# Mutating a minibinder against a DtxR family regulator

A cysteine sits among aromatic, aliphatic and charged side chains on a largely helical face of the target, a DtxR family transcriptional regulator from a Clostridiales bacterium. Every structure and effect here is predicted, and none comes from a binding measurement.

Target sequence: MKIREAVENYLEKIYIEIHKKGKVRQADICSAMHYSRPTVSIMLRDLRDKGYIHIDEKGFLSLTEKGTEIAGRVFERHCIIAAVLMFWGVTEETAMEDACKIEHDISDESFESIRKYYQNIKKCNHTDKMQ

Starting binder, 83 residues: PLEELEALIKEVLENGKDFEKLVEAIREEVKEMKNAKEAEIAIYRLLEFLFAQPNDPRRREVKRELIEVLFQILDERRREEAQ

The starting binder has no reliably modelled position on the target. Each trial mutates the running best and is compared with it.

## Glu20Gln and Glu68Ala

Q: What happens when the binder gives up two glutamates?

A: It ranks better and becomes the running best. Ala68, on helix 4, rests against the target's Lys122, while Gln20, on helix 2, makes no lasting contact. A small side chain at 68 may allow a closer approach, but neither mutation is tested alone.

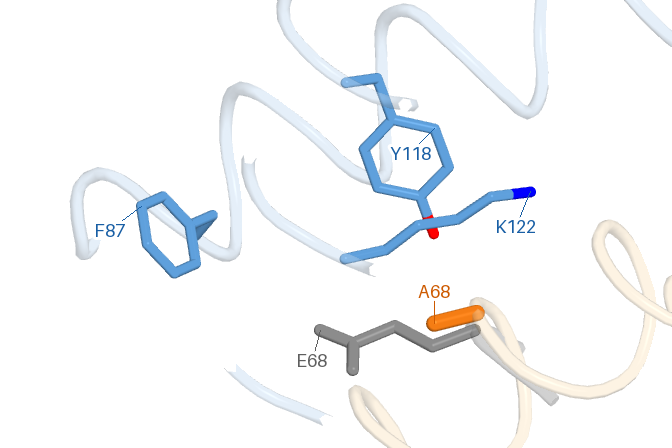
Glu68Ala near target Phe87, Tyr118 and Lys122, with the old side chain gray, the new one orange and target residues blue. Only one of the repeated predictions is pictured each time, with dashes for its possible hydrogen bonds; a bond that most other predictions lack is treated as absent in the text.

## Arg45Gln and Lys63Met

Q: Can neutral residues replace two positive ones?

A: The pair is predicted to impair binding and is dropped. Arg45, on helix 3, only grazes the target's His19, but Lys63, on helix 4, forms a salt bridge with target Glu92 that methionine cannot make. The variant has no dependable placement, and either mutation could be responsible.

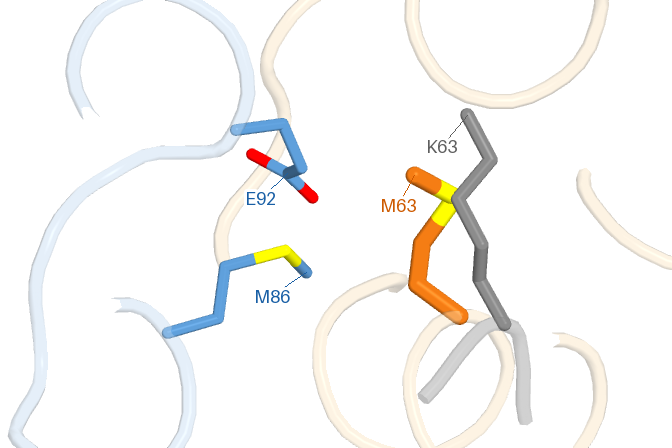
Lys63Met near target Met86 and Glu92.

## Glu65Gln

Q: What does an amide do in place of this helix 4 acid?

A: The variant ranks worse and is set aside. Glu65 merely brushes the target's Lys129, yet with glutamine the modelled placement becomes uncertain. The negative charge may matter along this lysine-rich stretch of the target.

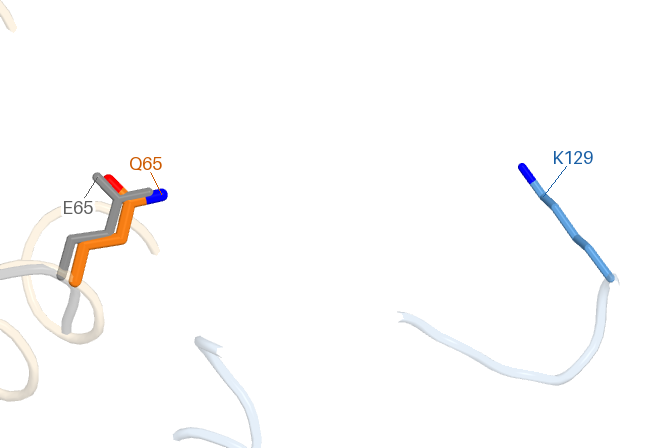
Glu65Gln near target Lys129.

## Arg45Lys

Q: Is lysine interchangeable with arginine here?

A: The lysine version is predicted to bind more weakly and is discarded. It keeps the charge but loses a reliable binding position, which Arg45's faint contact with target His19 does not explain.

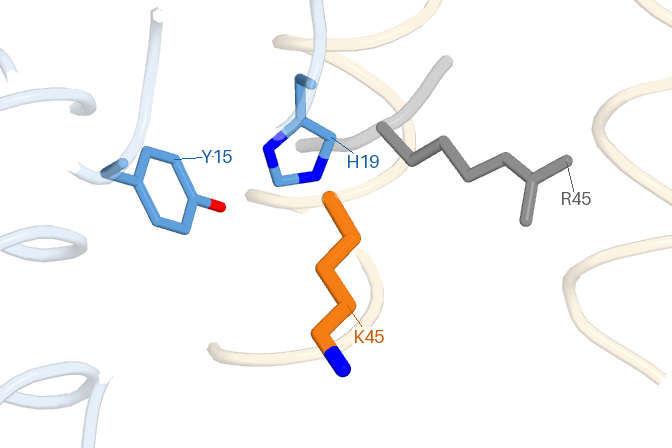
Arg45Lys near target Tyr15 and His19.

## Phe51Leu

Q: How does leucine compare with this helix 3 ring?

A: It ranks worse, so phenylalanine stays. Phe51 lies against the target's Cys79, Glu92 and Met96, whereas the leucine variant cannot be placed with confidence. The broad ring may help seat the binder at this stage.

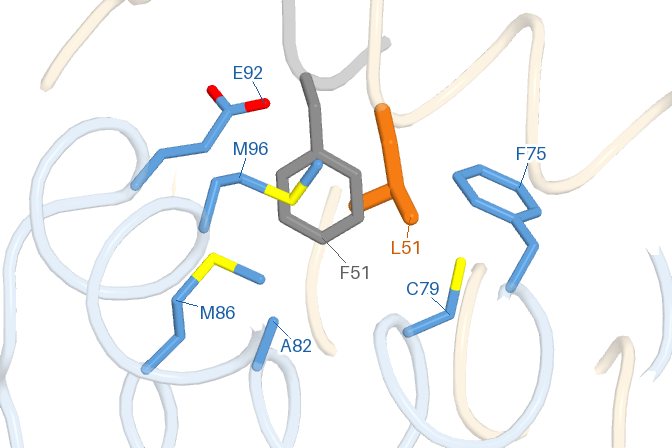
Phe51Leu near target Cys79, Glu92 and Met96.

## Arg64Leu

Q: What follows when a helix 4 arginine turns nonpolar?

A: The design is predicted to bind much more tightly and becomes the running best. Arg64 leans only on the target's Met86. Leu64 nestles against Ala83, Met86 and Phe87, with a backbone hydrogen bond to Tyr118, and this greasy patch probably suits a hydrocarbon better than a charge.

Elsewhere, binder Leu47, Asn55 and Arg60 reach target Cys79, Glu92 and the Met86 backbone, respectively. Binder Ile67 and Phe71 leave target Met86 and Tyr118, and binder Asp75 loses its salt bridge to Lys122.

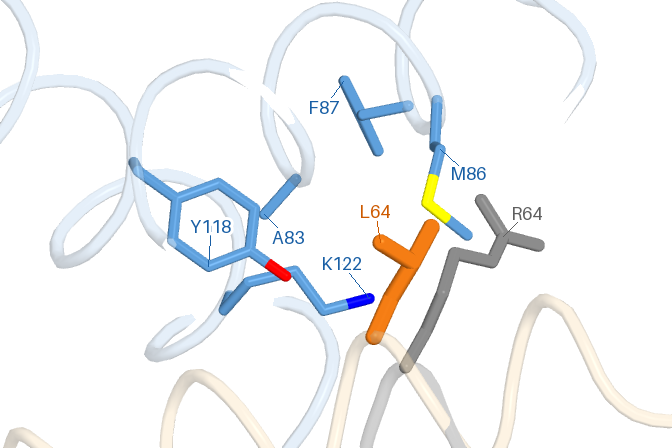
Arg64Leu near target Ala83, Met86, Phe87 and Tyr118.

## Phe19Leu and Glu40Tyr

Q: What if helix 2 loses a ring and helix 3 gains one?

A: The design ranks far worse and is dropped. Leu19 loses Phe19's contact with target Met130, and Tyr40 skims target Glu69 where Glu40 skimmed Tyr15. Binder Tyr44, Leu47 and Glu48 also part from target Phe75, Cys79 and Ile16, respectively, suggesting that helix 3 has shifted.

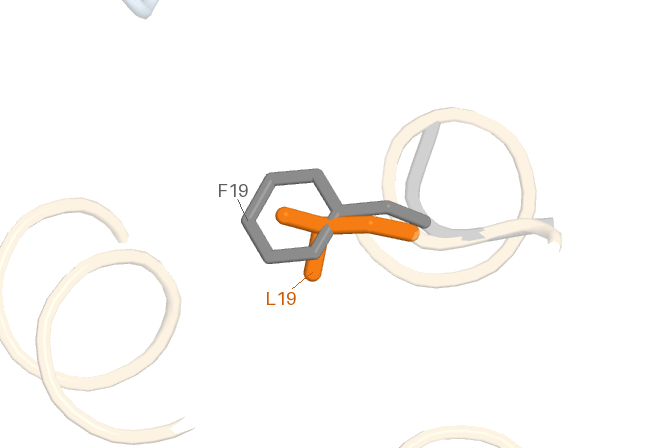
Phe19Leu, with the old binder laid onto the new pose and no target residue close enough to draw.

## Tyr44His

Q: How does a smaller ring fare on helix 3?

A: It is predicted to improve binding greatly and is carried forward. Tyr44 sits against the target's Tyr15, Gly72 and Phe75 and hydrogen-bonds to Glu76. His44 keeps all of this, lies against Glu76 too, and adds a hydrogen bond to Tyr15. Its compact ring, with two nitrogens, seems well matched to these polar partners. Binder Phe71 also gains contact with target Arg115.

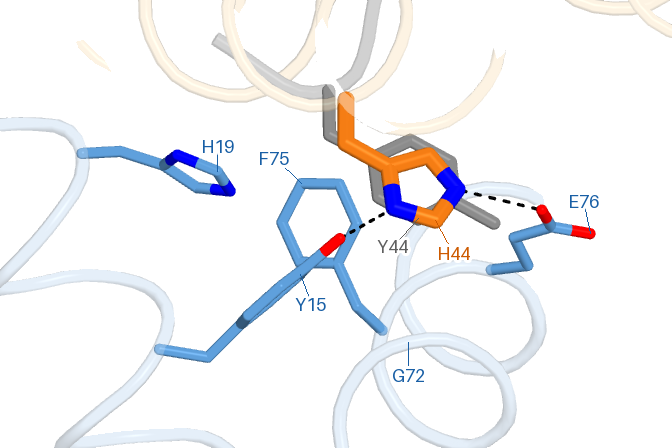
Tyr44His near target Tyr15, Gly72, Phe75 and Glu76.

## Arg45Val and Arg60Gln

Q: What comes of replacing two arginines?

A: Predicted binding is about the same, and neither mutation is kept. Val45 makes fuller contact with target His19. On helix 4, Gln60 still touches target Met86 but loses Arg60's hydrogen bonds to the backbone of Met86 and Val90. A gain and a loss may be cancelling.

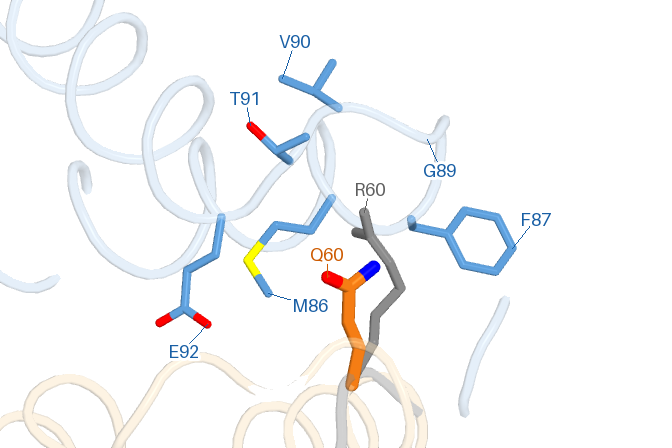
Arg60Gln near target Met86 and Val90.

## Glu65Asp

Q: Does the length of this acid matter?

A: The ranking hardly moves, and glutamate stays. Glu65 now forms a salt bridge with target Lys122, and aspartate preserves it, although binder Ala68 loses a backbone hydrogen bond to target Gln119. Taken with the glutamine trial, this suggests that charge matters more than length.

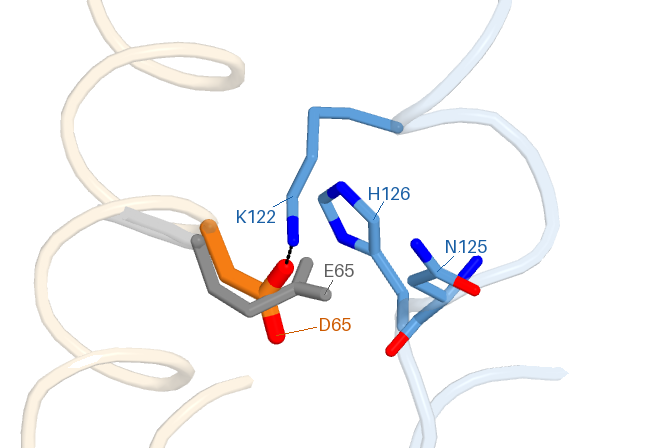
Glu65Asp near target Lys122 and His126.

## Leu64Ile and Arg78His

Q: What do these two helix 4 substitutions do together?

A: They are predicted to impair binding severely and are discarded. Ile64, branched closer to the backbone, keeps the target's Met86 and Phe87 but misses Ala83. His78 makes no stable contact, giving up Arg78's salt bridge to target Glu76. Either loss could account for the drop.

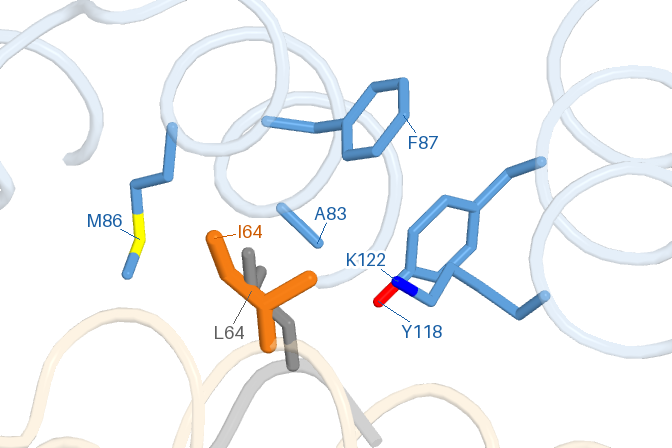
Leu64Ile near target Ala83, Met86 and Phe87.

## Glu61Asp

Q: What about shortening another helix 4 acid?

A: Predicted binding is essentially unchanged, and the mutation is not adopted. Asp61 loses Glu61's salt bridge to target Lys122. That bridge seems dispensable, perhaps because binder Glu65 pairs with the same lysine.

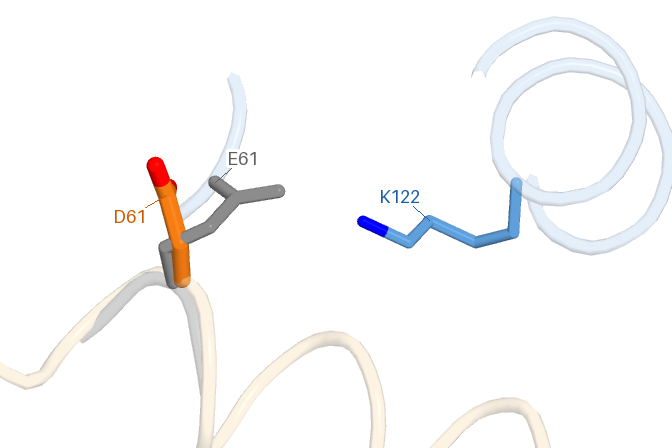
Glu61Asp near target Lys122.

## Gln72Thr

Q: How does threonine serve at this helix 4 position?

A: It ranks about level, so the running best stands. Both side chains only graze target Gln119, whose hydrogen bond passes from the binder's Ala68 backbone to its Asp75.

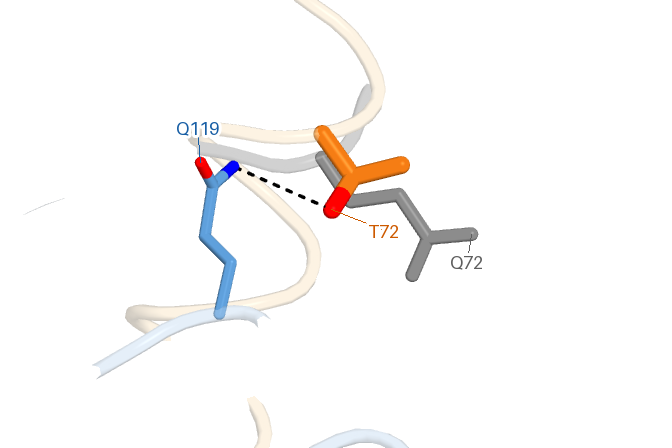
Gln72Thr near target Gln119.

## Arg45Ser and Glu48Ile

Q: What happens when helix 3 sheds two charges?

A: The design is predicted to bind more tightly and becomes the running best. Ser45 hydrogen-bonds to the target's His19, which arginine only brushed. Ile48 keeps Glu48's contacts with target Ile16, Lys20 and Phe75 and adds His19, plausibly suiting that largely nonpolar surface better. The credit cannot be divided between them.

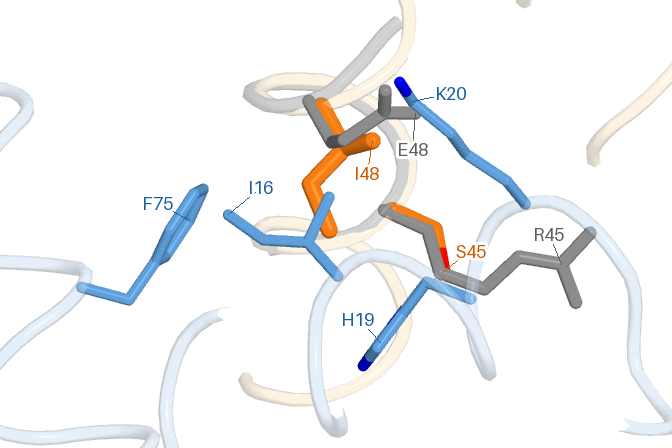
Glu48Ile and Arg45Ser near target Ile16, His19, Lys20 and Phe75.

## Leu47Glu and Gln72Phe

Q: What is the effect of an acid on helix 3 and a ring on helix 4?

A: The variant ranks far worse and is dropped. It has no trustworthy placement. Leu47 lies against the target's Phe75 and Cys79, where burying a charge would be costly, while Gln72 is peripheral. Glu47 is therefore the likelier cause, though it is not tested alone.

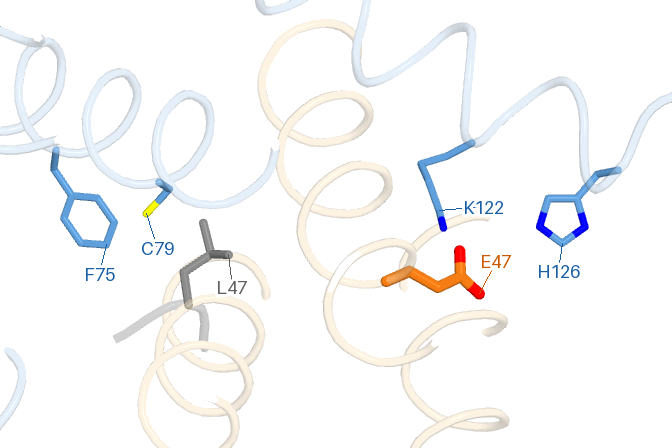
Leu47Glu near target Phe75 and Cys79, with the variant laid onto the earlier design's pose.

## Phe51Asn and Asn55Glu

Q: How do an amide at 51 and an acid in the following loop fare?

A: The ranking is about the same, and neither is retained. Asn51 loses target Met96 and scarcely reaches Cys79, binder Leu47 also leaves Cys79, and Glu55 puts a like charge beside target Glu92. These contacts do not explain the tolerance. The interface may now depend less on Phe51 than when leucine was tried.

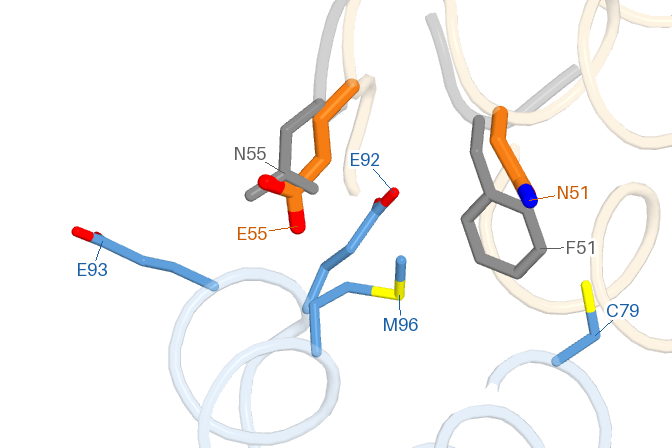
Phe51Asn and Asn55Glu near target Cys79, Glu92 and Met96.

## His44Trp and Ile48Glu

Q: What does a larger ring at 44 do alongside glutamate at 48?

A: This design is predicted to bind far more weakly and is discarded. Trp44 still hydrogen-bonds to target Tyr15 and Glu76 but leaves Phe75 and lies toward Glu69 and Arg73. Glu48 loses target Ile16 and Lys20. The bulky ring may displace helix 3, though the glutamate could share the blame.

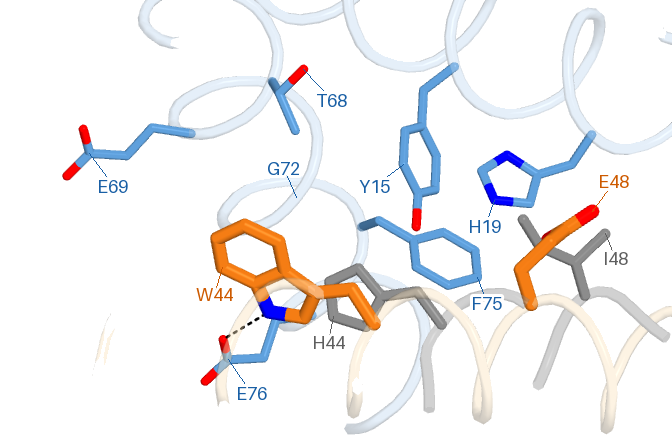
His44Trp and Ile48Glu near target Tyr15, His19, Gly72, Phe75 and Glu76.

## The overall best design

The best design carries Glu20Gln, Tyr44His, Arg45Ser, Glu48Ile, Arg64Leu and Glu68Ala. It ranks far better than the start, and its interface is modelled with confidence.

Final sequence: PLEELEALIKEVLENGKDFQKLVEAIREEVKEMKNAKEAEIAIHSLLIFLFAQPNDPRRREVKLELIAVLFQILDERRREEAQ

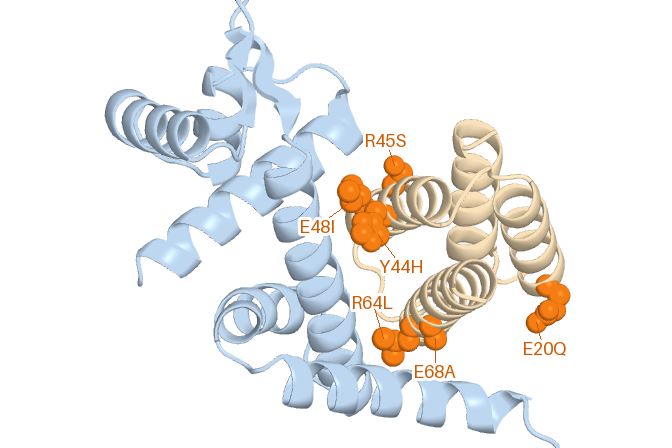
The whole final complex, with the target pale blue, the binder pale orange and the side chains that differ from the start as orange spheres.

## What this target wants from a binder

The predictions favor an interface carried by binder helices 3 and 4. The clearest preferences are leucine at 64, against the target's Ala83, Met86 and Phe87, and histidine at 44, hydrogen-bonded to its Tyr15 and Glu76.

Paired mutations give softer support for nonpolar binder residues at 47 and 48 around target Phe75, serine at 45 beside His19, and alanine at 68 against Tyr118 and Lys122. Binder Phe51 and Phe71 both contact target Cys79, though the first appears replaceable in the mature interface and the second is untested.

Among charged binder positions, the predictions favor an acid at 65 near target Lys122, and tentatively Lys63 and Arg78 opposite target Glu92 and Glu76. They argue against charges at 47, 48 and 64, larger rings at 44, and lysine at 45.